Q: My target is a Na-translocating system protein of the MpsC family from Virgibacillus alimentarius, and my binder is a 123-residue nanobody.

Target sequence: MLRTSKQKNAIDKREVIRIYNQINQEIYDTGISQQKIEISENSLMIFAVHKRVEALKILRDNYPELVSYGNTALFTEFKAKLKENIEDLTGMNIMSILMDYDAATQHSCDIIYFDKNIQNK

Starting design: QVQLVESGGGLAQAGGSLRLSCAASGRTSSIQSSAWFRQPPGKEREFVAAGTRSGVLTYYADSVKGRFTISRDNAKNTVYLQMNSLKPEDTAVYYCAAEVLVGITTGELEIYWGQGTQVTVSS

Modelled complex:
Amino acid sequence: MLRTSKQKNAIDKREVIRIYNQINQEIYDTGISQQKIEISENSLMIFAVHKRVEALKILRDNYPELVSYGNTALFTEFKAKLKENIEDLTGMNIMSILMDYDAATQHSCDIIYFDKNIQNK
Amino acid sequence: QVQLVESGGGLAQAGGSLRLSCAASGRTSSIQSSAWFRQPPGKEREFVAAGTRSGVLTYYADSVKGRFTISRDNAKNTVYLQMNSLKPEDTAVYYCAAEVLVGITTGELEIYWGQGTQVTVSS
């Protein structure tokens, strides 16, 4: 059985989903309504629809800088946990993770770049 | 749909300590963050400390930084404010607040407040 076969050595999307949802629950304490994973050459893309509650919104009127710093800190923590867990799952080295979230539509995107091709592995 | 009850207030000497508790009941699983505010005599309510449910973020007002610590026991649905090195200017009614997610798809938050507990620090 060839190691390059599509099913045998491909990244397990089900485990990626489990890891993403676990981290999302730990950091944002919310569920995910829709999710899609795409793999291309060196990249793993995770698209999700979920509500990310703004950190400490109660402070916005009088302490907007704390709310802003808080949102950045949550992004940074999510990225660190995602990197660690996906590297542990795959045994591969992640070069970069690019993340963004559109609060108006609740869409998020995570693009994970590896240092080698992951599509045929 | 969330009720908050503060306790642990009272009289303390300057340099002393008190621990406030904020017990939550009702839809406590929807609480996303908690905060402590205080209202000194004759003044407006002011921020003291805040923290997210996950514990990833905690913030303190400059006037209490290093002296007060917010913490939580999620199993008991209780948030604490440990107040050390108390000063007379810490005298206030202390209020617990919680941000509660009421619309999962909309992300709508409601803020619930307790009735307050008096803290008095004498010199």

How does the binder sit on the target?

A: It has no reliably predicted position. Every structure and binding effect discussed here is computed, not measured. Residues are numbered sequentially along each chain, without an antibody numbering scheme, and each design is compared with the parent, the best one so far.

Q: Does I104Q, in CDR3, improve predicted binding to the target?

A: No, it's roughly neutral, so the parent stays. Polar glutamine replaces a hydrophobic side chain, but neither design docks clearly enough to compare contacts.

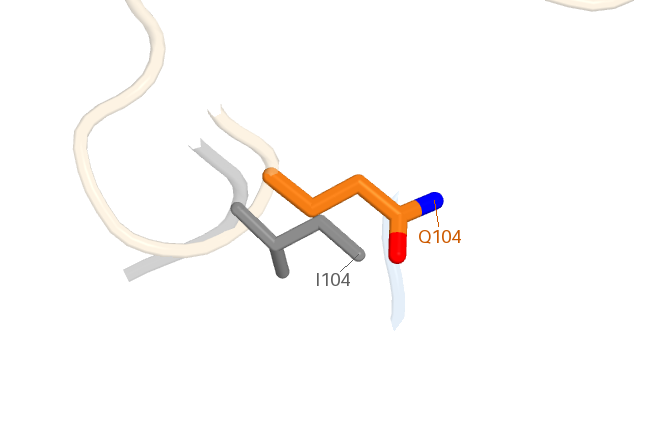
Close-up of I104Q, with no target residue near enough to draw; close-ups show the old side chain in gray, the new in orange and target residues in blue. Dashes in these pictures mark polar contacts in a single prediction; only those that persist from model to model count as bonds in the text.

Q: Quick question: do S54L in CDR2 and A97V in CDR3 make it bind better?

A: No, it is predicted to bind worse. Both add hydrophobic bulk, but the placement remains uncertain and neither can be blamed alone.

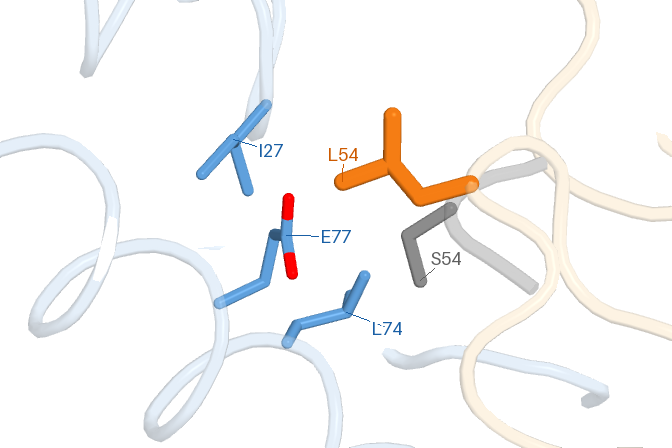
S54L beside target Ile27, Leu74 and Glu77, with the old binder laid onto the new pose.

Q: Hypothetically, would S54H with the CDR3 mutation T105S make binding worse or better?

A: Worse, by prediction. One adds an imidazole ring and the other removes a methyl group. There are no dependable contacts to explain the decline.

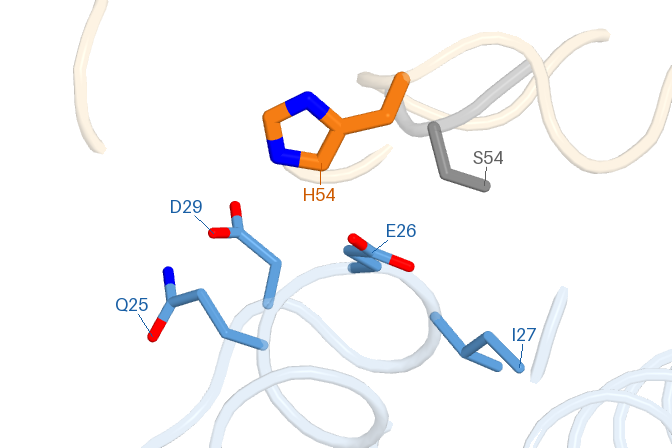
S54H with target Gln25, Glu26, Ile27 and Asp29.

Q: In your view, does S33L in CDR1 make the binder stick better?

A: No, it makes modelled binding worse. A small hydroxyl-bearing side chain becomes larger and nonpolar, but with neither design settled on the target, the cause is unclear.

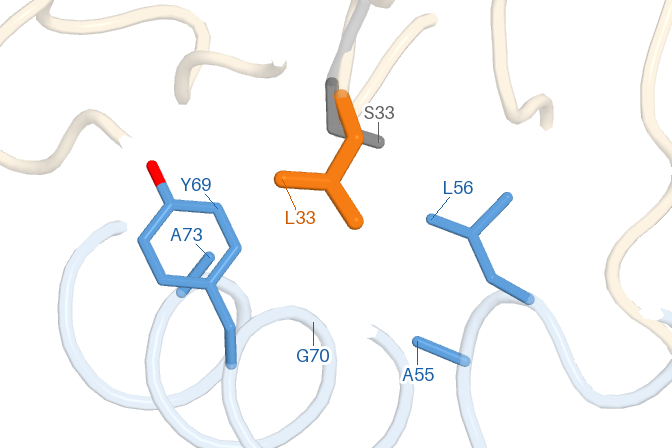
S33L near target Ala55, Leu56 and Tyr69, with the old binder laid onto the new pose.

Q: Does A50L, in CDR2, improve binding?

A: No, the prediction is roughly neutral. The larger side chain leaves the docking unresolved, and the starting design remains the parent.

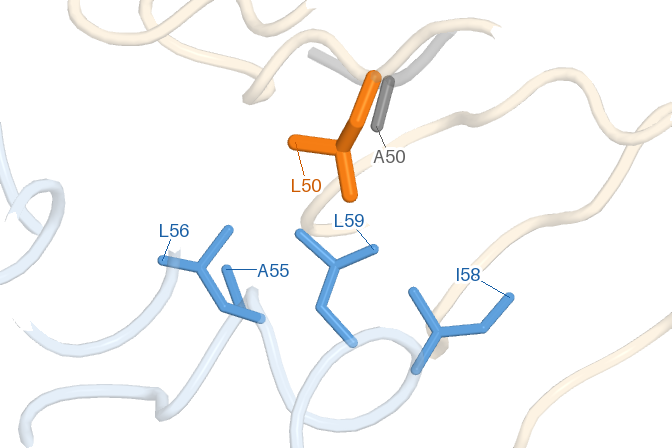
A50L with target Ala55, Leu56, Ile58 and Leu59.

Q: Does E99Q, in CDR3, make it bind the target better?

A: Yes, predicted binding goes up, and this becomes the parent. The binder now takes a definite pose. Its Gln99 hydrogen-bonds to the backbone of target Glu54, Ala55, Lys57 and Ile58, where a loop runs into a helix, and rests against target Leu56 and Lys57. Glutamine's amide can donate hydrogen bonds as well as accept them, which probably suits this backbone better than charged glutamate does.

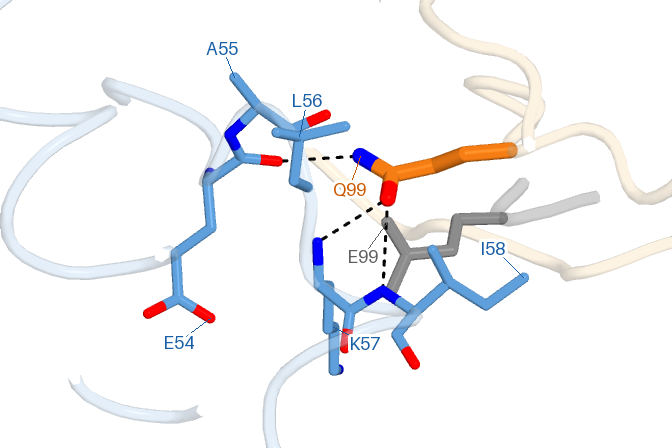
E99Q with target Glu54, Ala55, Leu56, Lys57 and Ile58.

Q: Would L57S, in CDR2, make this new parent worse or better?

A: Far worse, as modelled. In the parent, binder Leu57 lies against target Leu56, Gly70 and Leu74. Serine is probably too small and polar to cover that hydrophobic patch, and the defined pose is lost.

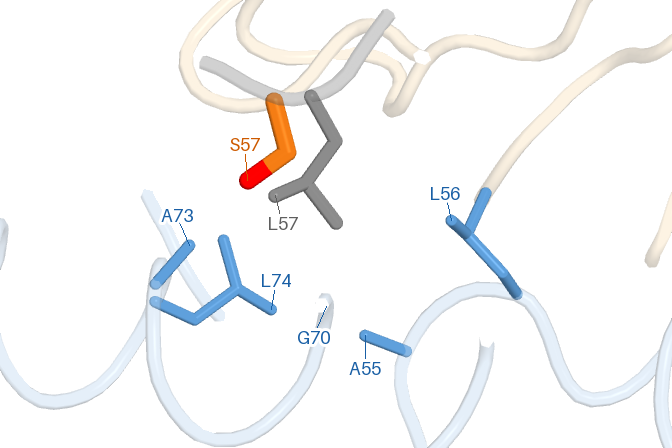
L57S with target Leu56, Gly70 and Leu74.

Q: Do you expect S33V, together with L101H in CDR3, to make it stick better?

A: No, they make predicted binding much worse. The parent's Ser33 hydrogen-bonds to the backbone of target Ala55, and its Leu101 touches target Asp29. The variant has no clear placement. Valine cannot make serine's bond, but the more polar histidine may also contribute.

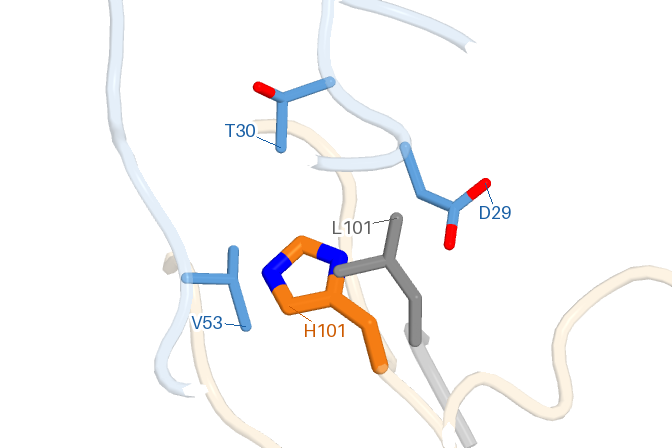
L101H near target Asp29, Thr30 and Val53, with the variant laid onto the parent's pose.

Q: Does Y59S, in CDR2, improve binding?

A: No, computed binding is far worse. Binder Tyr59 sits against target Leu56 and Leu66 and hydrogen-bonds to the backbone of target Leu66 and Gly70. With serine the docking becomes uncertain, plausibly because too little nonpolar surface remains to meet the leucines.

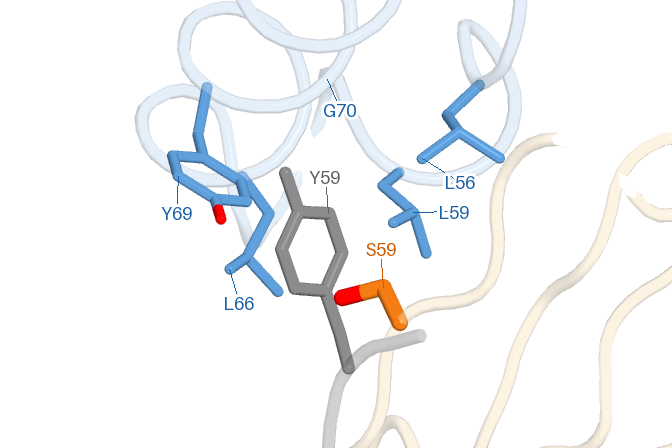
Y59S with target Leu56, Leu66, Tyr69 and Gly70.

Q: A quick one: does L57P make it bind better?

A: No, it is predicted to bind worse. Leucine's contacts with target Leu56, Gly70 and Leu74 give way to an unresolved interface. Proline is nonpolar, but it may lack the reach or distort CDR2.

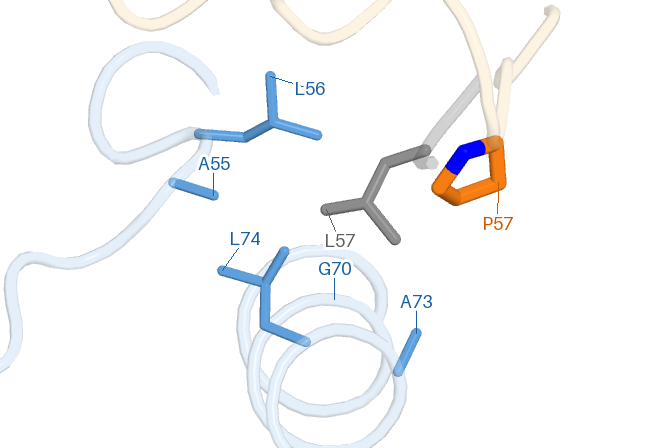
L57P near target Leu56, Gly70 and Leu74, with the variant laid onto the parent's pose.

Q: Would A97F make binding worse or better?

A: Far worse, in the prediction. Binder Ala97 only grazes target Ile58, and with phenylalanine no convincing pose remains. There may be no room for a ring at the base of CDR3, though so light a contact explains little.

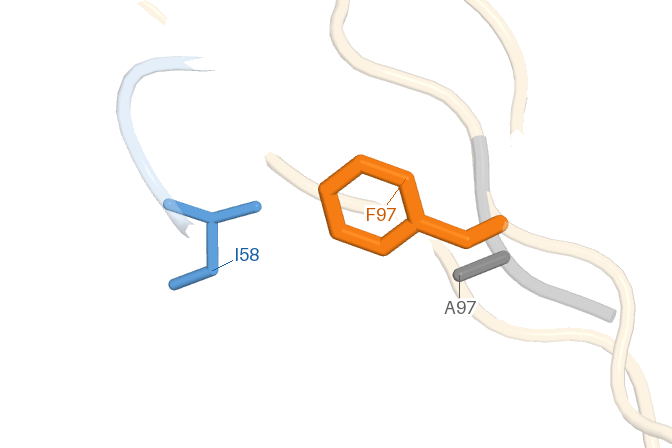
A97F with target Ile58.

Q: What is your view of I111P, in CDR3: does it stick better?

A: No, modelled binding falls sharply. The parent's Ile111 makes a hydrophobic contact with target Ile58, whereas the variant cannot be placed reliably. Proline may both remove that packing and strain the binder's backbone.

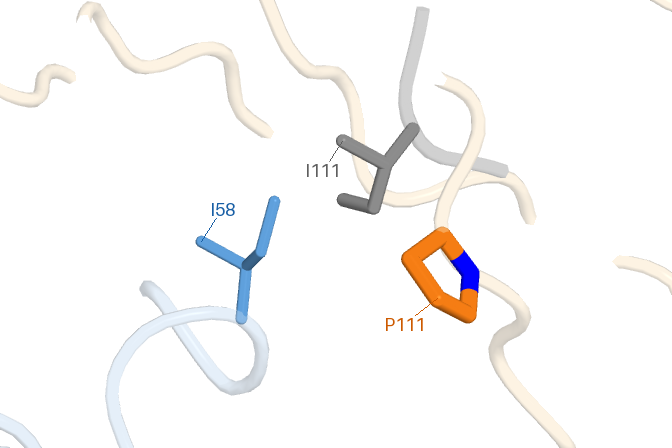
I111P with target Ile58.

Q: Do L101I and I111R together improve binding?

A: No, they make predicted binding far worse. Binder Leu101 meets target Asp29 and binder Ile111 meets target Ile58, but the variant loses that defined arrangement. A charge beside Ile58 could be unfavorable, as could altered branching at position 101; the pair doesn't separate them.

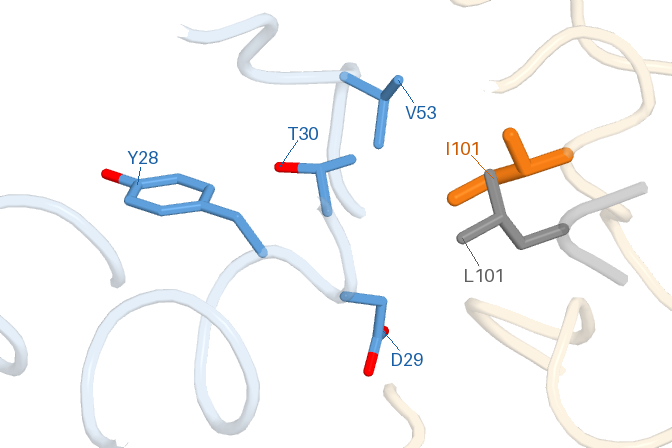
L101I with target Tyr28, Asp29, Thr30 and Val53.

Q: Does S33N make it bind better?

A: No, it is expected to bind much worse. Serine's hydrogen bond to the backbone of target Ala55 has no identifiable replacement, since the pose becomes uncertain. Asparagine can also hydrogen-bond, which suggests that small size and geometry matter here.

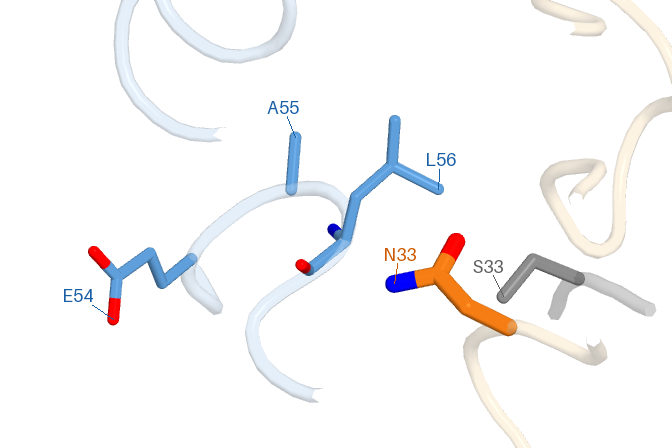
S33N with target Glu54, Ala55 and Leu56.

Q: Hypothetically, would S33R with L57D be worse or better?

A: Far worse, by prediction. Bulky arginine replaces the serine bonded to target Ala55, charged aspartate replaces the leucine against target Leu56, Gly70 and Leu74, and the docking is unresolved. Either mismatch could be responsible.

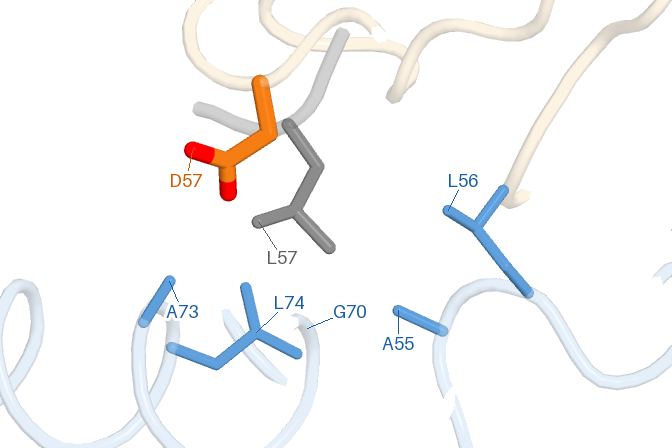
L57D near target Leu56, Gly70 and Leu74, with the variant laid onto the parent's pose.

Q: Would you say L57Y makes the binder stick better?

A: No, it makes computed binding much worse. Leucine fits against target Leu56, Gly70 and Leu74, while tyrosine gives no trustworthy pose. Taken with the other replacements, this suggests the patch favors a nonpolar side chain of leucine's size and shape.

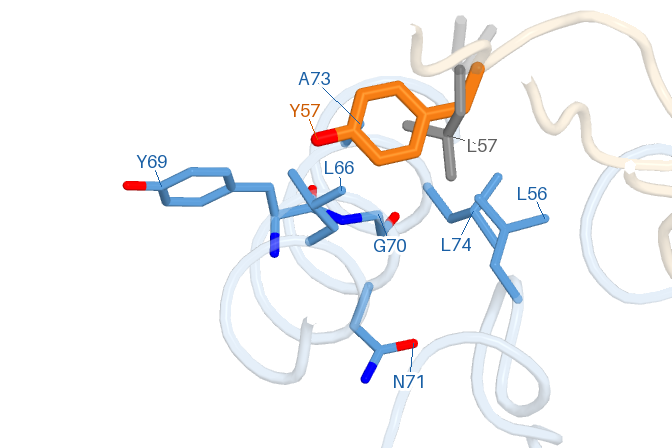
L57Y with target Leu56, Tyr69, Gly70 and Leu74.

Q: Do I104Q and I111Y together improve binding?

A: Yes, predicted binding improves, and both are carried forward. Binder Ile104 only brushes target Thr30 and Gly31; Gln104 brushes these and Asp29. Binder Tyr111 keeps isoleucine's contact with target Ile58. Elsewhere, binder Phe37 loses its contact with Ile58, and binder Tyr59 its hydrogen bond to the backbone of target Leu66.

Glutamine may suit the polar loop, and a ring may cover Ile58 well, but the contacts don't clearly explain the gain. I104Q alone is predicted to be roughly neutral, but in the starting design, so neither mutation gets sole credit here.

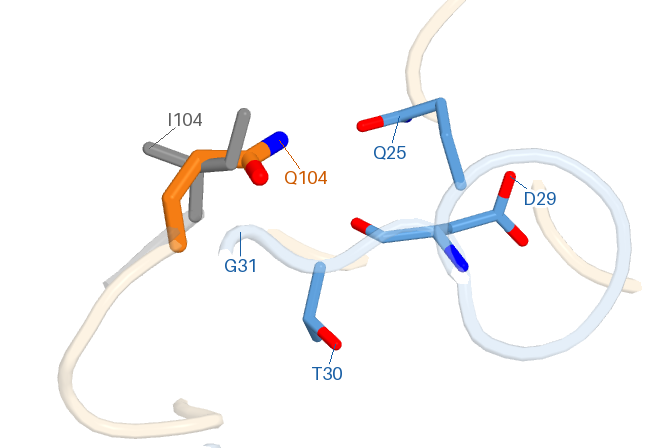
I104Q with target Gln25, Asp29, Thr30 and Gly31.

Q: Does Y59V make this parent bind better?

A: Yes, predicted binding goes up greatly, and the mutation is kept. Binder Tyr59 contacts target Leu56, Leu66 and Gly70 and hydrogen-bonds to the Gly70 backbone. Val59 gives up that bond and nestles against target Leu56 and Tyr69. Meanwhile, binder Gln32 gains a hydrogen bond to the backbone of target Val53, and binder Gln99 stops touching target Leu56.

Since serine fares so poorly here, shrinking the side chain is unlikely to be enough. Valine probably preserves hydrophobic packing while letting the binder settle differently.

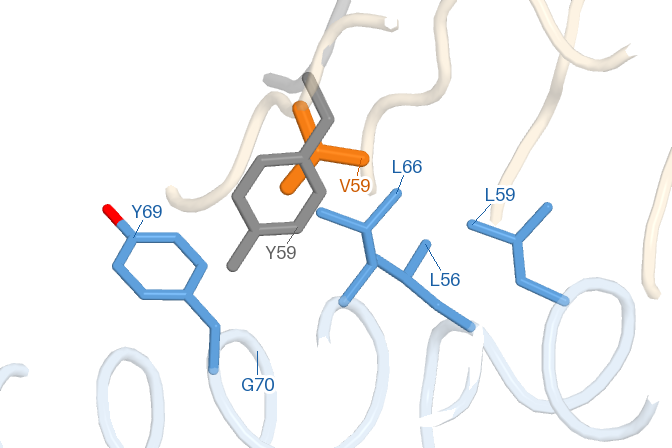
Y59V with target Leu56, Leu66, Tyr69 and Gly70.

Q: Which design is best overall?

A: The one carrying Y59V, E99Q, I104Q and I111Y. It is predicted to bind far better than the start, with moderate confidence in its interface.

Final design: QVQLVESGGGLAQAGGSLRLSCAASGRTSSIQSSAWFRQPPGKEREFVAAGTRSGVLTVYADSVKGRFTISRDNAKNTVYLQMNSLKPEDTAVYYCAAQVLVGQTTGELEYYWGQGTQVTVSS

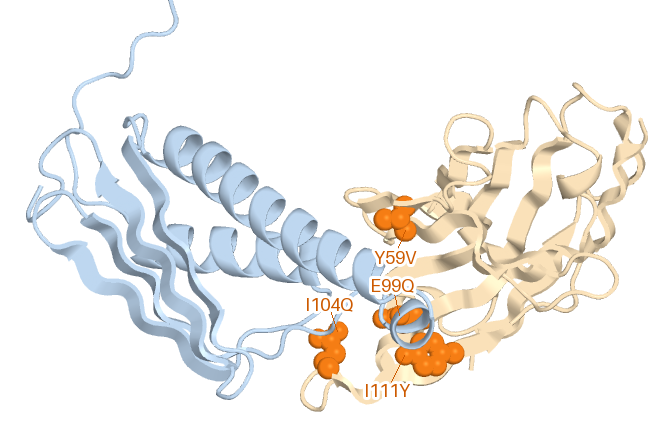
The whole final complex, with the target pale blue, the binder pale orange and side chains that differ from the start as orange spheres.

Q: What does this target want from a binder?

A: The predictions favor uncharged hydrogen-bonding groups along the target's backbone from Val53 to Ile58. The binder supplies these through Gln99, Gln32 and the small Ser33, while its Gln104 bonds to the backbone of target Asp29 in the final design.

They also favor closely fitted hydrophobic side chains: binder Leu57 against target Leu56, Gly70 and Leu74, compact Val59 against target Leu56 and Tyr69, and Tyr111 against target Ile58. The binder's framework residues Phe37 and Phe47 cover target Leu59, and its Leu101 and Leu109 meet target Val53, though no design isolates their contributions.

On the binder, the predictions argue against glutamate at 99, enlarging Ser33, replacing Leu57, serine at 59, a bulky ring at 97 and proline at 111. Arginine at 111 is also suspect, though it appears only alongside another mutation.